Q: A methionine sits on a helix of our target, a thioesterase, in a site that also takes in a nearby strand. The binder is a nanobody.

Target: MTHEPTASGAVDERLSDRGTGELATKMGMEITELSAERAVGSIPVEGNRQPVGLLHGGAYVVLAESLGSMAANVHAGPGRYAVGIELSASHSRSATSGRVTGTCTAIHLGGTLTTHEIVLTDDEGRRCSTVRITNMIRERR

Starting binder: QVQLQESGGGLVQPGGSLRLSCAASGSIFSIFLMGWYRQPPGKQREWVATITSNGRANYADSVKGRFAISRDNAKNTVYLQMNDLKPEDTAVYYCNAQTSPEASWGQGTQVTVSS

The predicted pose of the binder on its target:
Amino acid sequence: MTHEPTASGAVDERLSDRGTGELATKMGMEITELSAERAVGSIPVEGNRQPVGLLHGGAYVVLAESLGSMAANVHAGPGRYAVGIELSASHSRSATSGRVTGTCTAIHLGGTLTTHEIVLTDDEGRRCSTVRITNMIRERR
Amino acid sequence: QVQLQESGGGLVQPGGSLRLSCAASGSIFSIFLMGWYRQPPGKQREWVATITSNGRANYADSVKGRFAISRDNAKNTVYLQMNDLKPEDTAVYYCNAQTSPEASWGQGTQVTVSS
Repeated sequence: MTHEPTASGAVDERLSDRGTGELATKMGMEITELSAERAVGSIPVEGNRQPVGLLHGGAYVVLAESLGSMAANVHAGPGRYAVGIELSASHSRSATSGRVTGTCTAIHLGGTLTTHEIVLTDDEGRRCSTVRITNMIRERR
Repeated sequence: QVQLQESGGGLVQPGGSLRLSCAASGSIFSIFLMGWYRQPPGKQREWVATITSNGRANYADSVKGRFAISRDNAKNTVYLQMNDLKPEDTAVYYCNAQTSPEASWGQGTQVTVSS
């Protein structure tokens, strides 16, 4: 958390690591690619563990939802926005250390609905979870 | 709500350079990612580059090594330095700011690379 003052409030602690929203910030989420067709981000296992020490199953879902929703919002473009309406997840392998990476790719980019798949992998590239999310595109106002 | 104002587009010869600027105002505290996208004539909008609030930059393969994204936190402005411009870089360039769950877009600035 930085204490260094900046002119015009351009970069304070809320704009820096905390600008991704409270939950994403608490989870250590990082986003590295973002387009309507593709988004990539990651979370550490550390700090997101379930009681026996594996990455919490819900953590995959939060990362996946974030990626899918942001990609849908890029698709929506000016004057519109995306709202998540359905998500399903199948967890197939545990993650115990390092970071889990989500790779989001578009299945369908429509005028009313979008569908994305998010594949979540460990540091060795092994698939840990598969998520599908549907967003509805809404008009602003 | 975040307002974005783009500038710096224009006509340039192949091999030339341009620097695009995007000034952000309003509820800037919620921005976690800013970026540039472009829409070539008759094509869909495509990603060009993104920069995180702490300065981490990522680029589309087609522009790596030629384009550089940067930010000036004192001015709440993100820049896209475009070098070695090619005709295929001709497009309307849009600035984007991501706030969860929404995004804000600039109005777009035309870049035309023509000999």

How are substitutions judged?

A: Every structure and outcome is computed from models of the complex, not measured. Each step is compared with the baseline, the best design so far. Numbering runs sequentially along each chain.

Q: Does N58→Q in CDR2 cost us anything in binding?

A: Yes, predicted binding falls, so N58 stays. The asparagine rests against T32 on the target's strand. Glutamine extends the same amide by one carbon and may fit less easily, but no reliable pose emerges to confirm that.

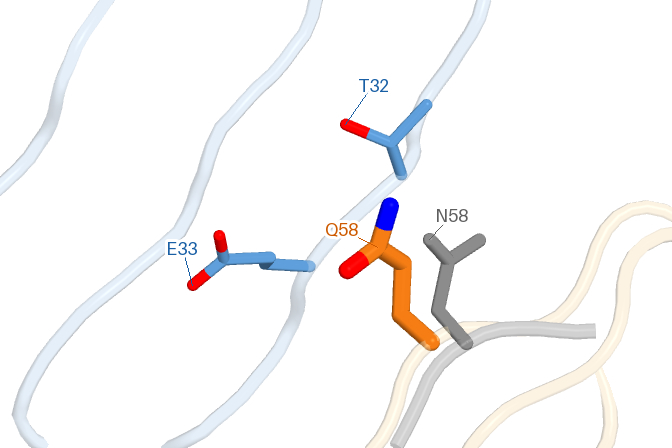
N58→Q near target T32 and E33, with the old side chain gray, the new one orange and target residues blue. Here and below, any dashes link polar atoms that lie close in one sampled model; the text counts only contacts that most of the models share.

Q: Does Q98→F in CDR3 reduce affinity?

A: No, predicted affinity rises, and F98 joins the baseline. Glutamine only grazes target L34, M70 and V74, whereas phenylalanine packs against them in a shifted pose. A large nonpolar ring probably suits this hydrophobic patch between strand and helix.

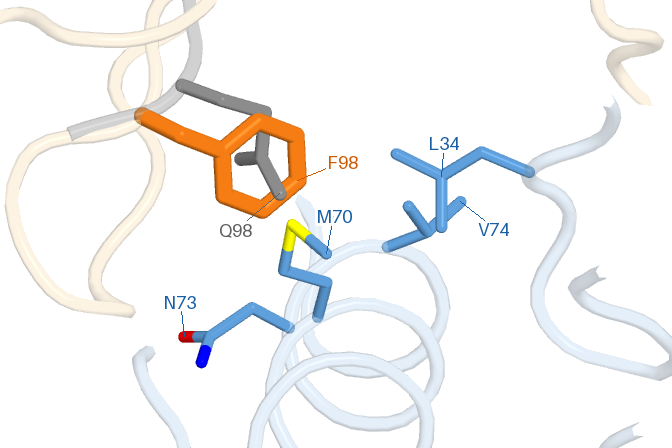
Q98→F near target L34, M70, N73 and V74.

Q: What should F98→K do to complex formation?

A: It is predicted to be strongly disfavoured, and F98 stays. The lysine variant cannot be placed with confidence. Burying a charge where the ring meets target L34, M70 and V74 would probably be costly.

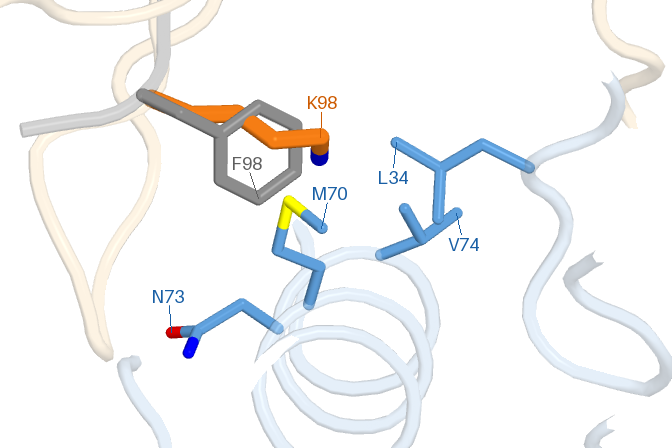
F98→K, laid onto the earlier pose, near target L34, M70, N73 and V74.

Q: What does F98→V mean for target engagement?

A: Weaker engagement is predicted, so F98 remains. Valine reaches target L34 and M70 but misses V74. The pose moves, with framework W47 losing target E33 and L34, and framework W105 losing target V74. Being nonpolar seems insufficient without the ring's reach.

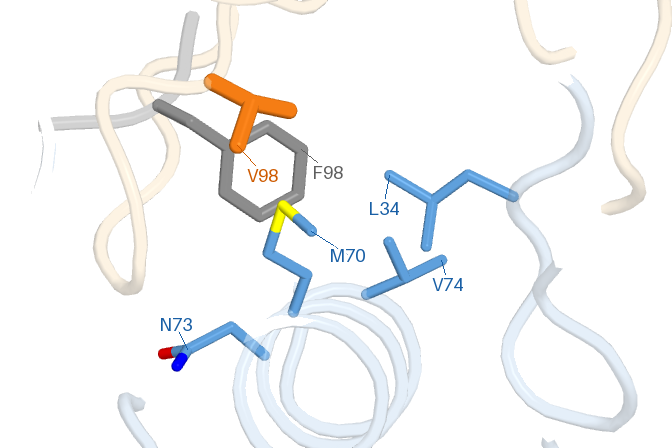
F98→V near target L34, M70, N73 and V74.

Q: Does I31→R in the binder's CDR1 leave affinity intact?

A: Yes, predicted affinity is about the same, and the baseline keeps isoleucine, which has no consistent target contact. In a shifted pose, R31 forms a backbone-to-backbone hydrogen bond with target G19 but brings its positive charge near target R18. Binder L33 gains target T20, while binder F32 loses target M70. These effects may cancel.

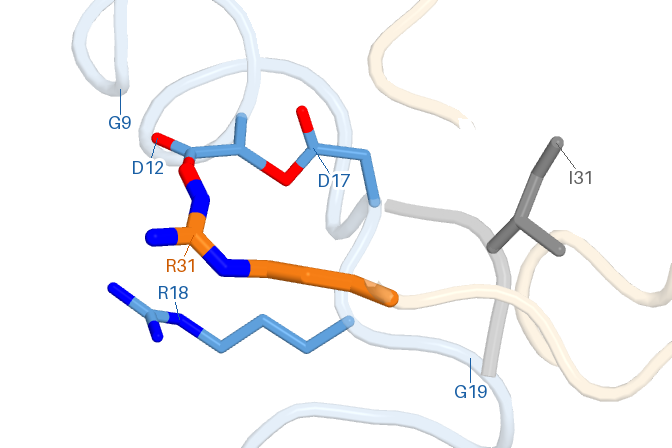
I31→R near target D17, R18 and G19, with the old binder laid onto the new pose.

Q: How's binding affected by S100→G in CDR3?

A: Positively, in the prediction, and G100 is kept. Serine skims target T20, and glycine only brushes T20, G21 and M70. However, the pose shifts and neighbouring binder P101 settles against target T20. Glycine's small size and backbone freedom may let the loop sit closer.

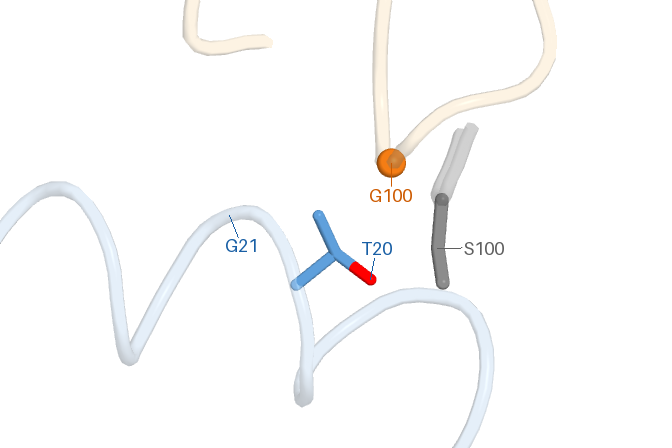
S100→G near target T20 and G21.

Q: Does F98→I cost us any binding?

A: Yes, a large loss is predicted, so F98 stays. Like valine, isoleucine keeps target L34 and M70 but misses V74. Binder P101 also loses target T20, and binder E102 loses its salt bridge to target R140. A branched aliphatic chain apparently cannot stand in for the ring.

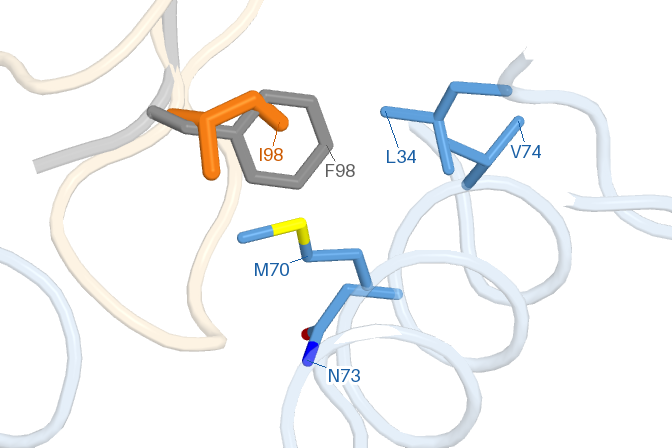
F98→I near target L34, M70, N73 and V74.

Q: Does N58→G reduce affinity?

A: No, modelled affinity increases, and G58 is carried forward. In this baseline, asparagine hydrogen-bonds to the backbone of target I31 and leans on T32, which glycine scarcely reaches. Yet the pose adjusts, and binder R56 now packs against target E30. Since the longer glutamine fares worse, room beside the strand may matter more than the amide's contacts.

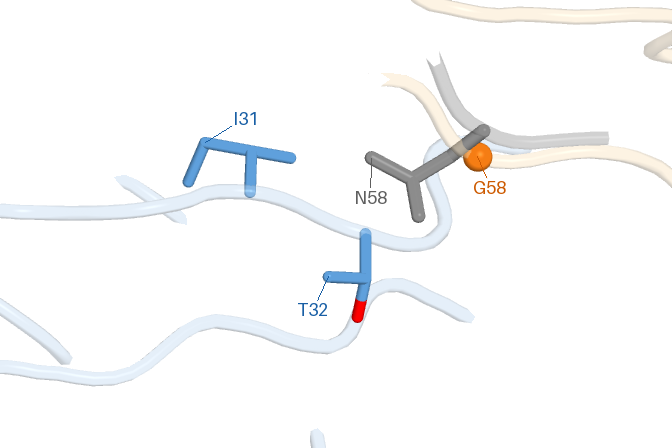
N58→G near target I31 and T32.

Q: What should L33→I in CDR1 do to complex formation?

A: It is predicted to be essentially unaffected, and L33 stays. The pose shifts, but both isomers lie against target I31, which may explain the tolerance.

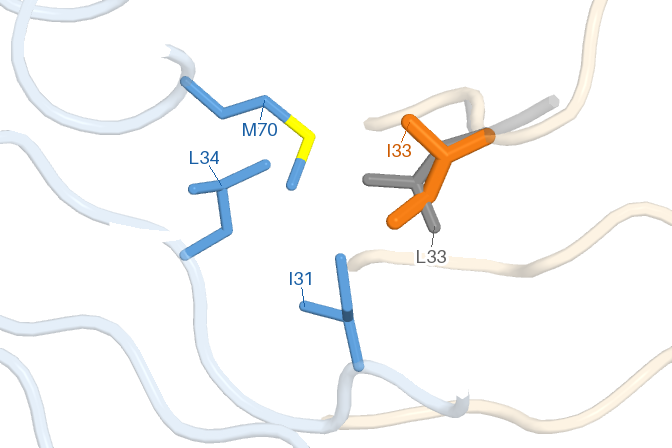
L33→I near target I31, L34 and M70.

Q: What does I28→T in CDR1 mean for engagement?

A: Stronger engagement is predicted, and T28 enters the baseline. Neither residue holds a lasting contact with the target. Nearby, binder F32 trades target G21 for M29. The effect may be indirect, and the contacts don't really explain it.

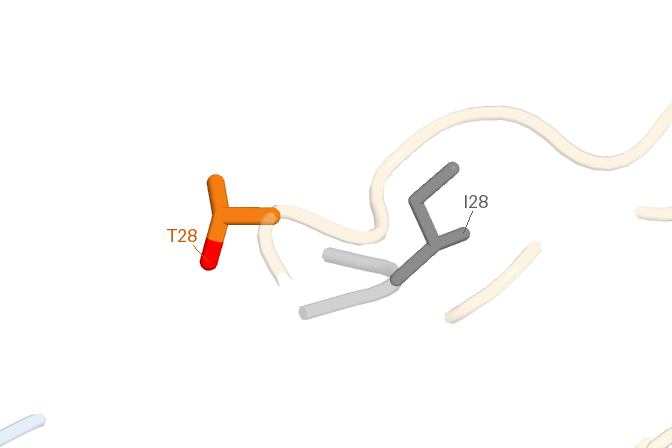
I28→T, with the old binder laid onto the new pose and no target residue close enough to draw.

Q: Does T99→I in CDR3 leave affinity intact?

A: Yes, computed affinity holds about level, and T99 stays. Threonine lightly touches target D17 and G21, and isoleucine does the same with G21 and E22. The extra nonpolar surface seems to find little to cover.

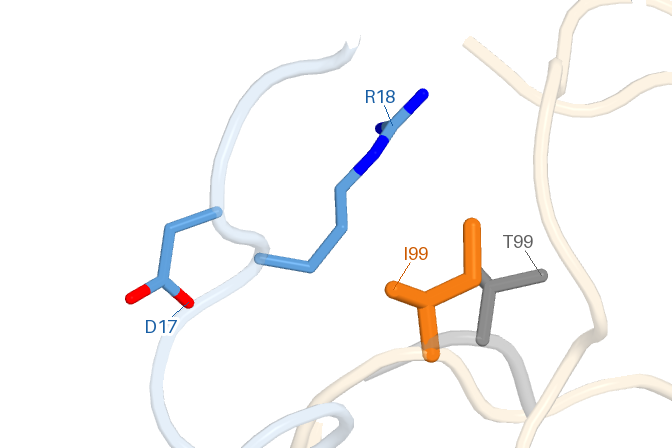
T99→I near target D17 and R18.

Q: How's binding affected by L33→I on the present baseline?

A: Very negatively, by prediction, so L33 remains. Here leucine contacts target I31 and M70, while isoleucine contacts target I31 and T20 in a shifted pose. Binder I31 gains target R18 as binder F29 loses it, and binder F32 loses target A24 and M29. Only T28 differs from the earlier attempt, which suggests that it changes what CDR1 tolerates.

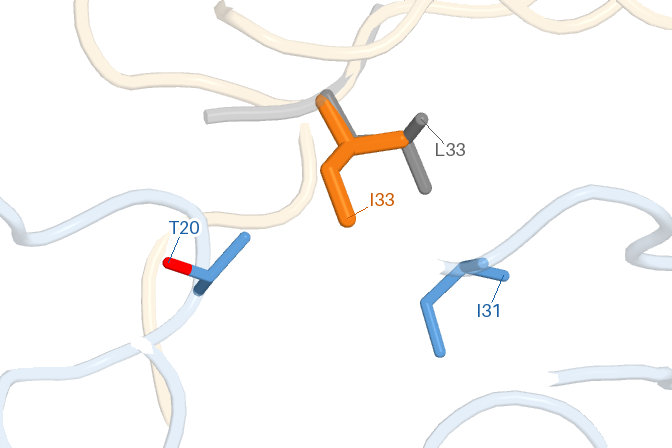
L33→I near target T20 and I31, with the old binder laid onto the new pose.

Q: Does T52→A in CDR2 cost us anything?

A: Yes, predicted binding weakens, and T52 is retained. Threonine sits against target E30 and hydrogen-bonds to the backbone of target I31. Alanine, shorter and without a hydroxyl, does neither, probably loosening the hold on the strand. Binder F32 also swaps target M29 for G21, and binder P101 loses target T20.

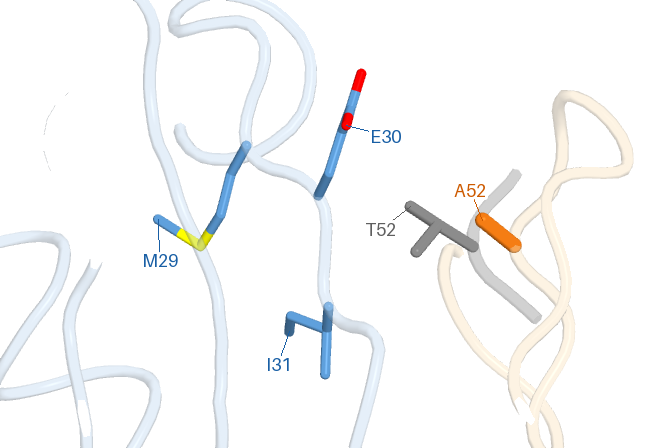
T52→A near target M29, E30 and I31.

Q: Does the reversion F98→Q reduce affinity?

A: Yes, predicted affinity drops sharply, so F98 stays. Glutamine now contacts target L34 and M70 and hydrogen-bonds to the M70 backbone, but it misses V74. Binder W47 loses target S35 and binder P101 loses T20, though binder F32 gains G21. The hydrogen bond apparently cannot repay the lost nonpolar packing.

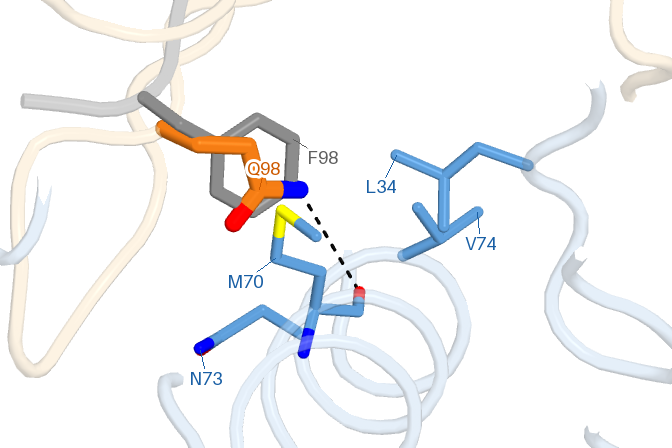
F98→Q near target L34, M70, N73 and V74.

Q: What should T50→V in CDR2 do to complex formation?

A: It is predicted to be favoured, and V50 is adopted. Threonine only skirts the target strand from I31 to L34, whereas valine packs against T32. Replacing a hydroxyl with a methyl preserves the shape and probably makes burial easier, although binder F32 loses target M70.

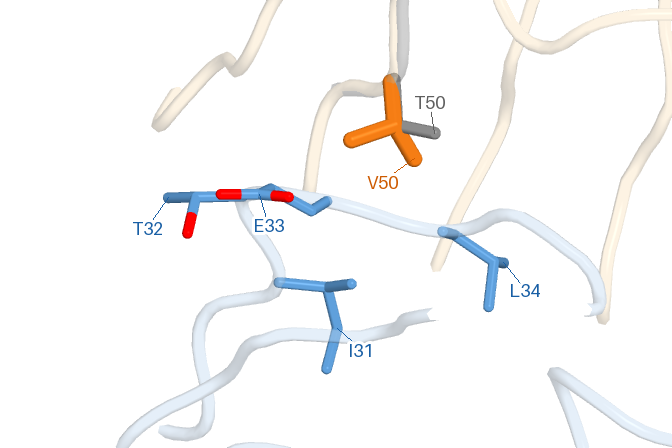
T50→V near target I31, T32, E33 and L34.

Q: Which design comes out best overall?

A: The one carrying I28→T, T50→V, N58→G, Q98→F and S100→G. It is predicted to bind far better than the start, and its interface is modelled with confidence.

Final binder: QVQLQESGGGLVQPGGSLRLSCAASGSTFSIFLMGWYRQPPGKQREWVAVITSNGRAGYADSVKGRFAISRDNAKNTVYLQMNDLKPEDTAVYYCNAFTGPEASWGQGTQVTVSS

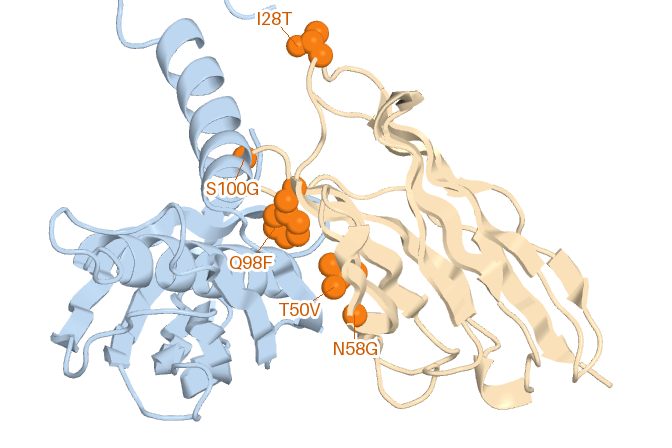
The final complex, with the target pale blue, the binder pale orange and side chains that differ from the start as orange spheres.

Q: So what does this target want from a binder?

A: The predictions favour phenylalanine at binder position 98, spanning target L34, M70 and V74. Along the target's strand, they favour a small nonpolar valine at 50, a hydrogen-bonding threonine at 52 and glycine at 58. Glycine at 100 and threonine at 28 also help, perhaps indirectly, and leucine at 33 covers target I31 and M70.

Other modelled contacts come from positions never varied. Binder F32 lies against target G21, A24, M29 and I31. Framework Y37 hydrogen-bonds to the backbone of target L34, W47 lines the strand, and W105 covers target V74, G77 and P78. Binder R56 and E102 form salt bridges with target E30 and R140, respectively.

The predictions argue against lysine, glutamine, valine or isoleucine at 98, glutamine at 58, alanine at 52, and isoleucine at 33 once T28 is present.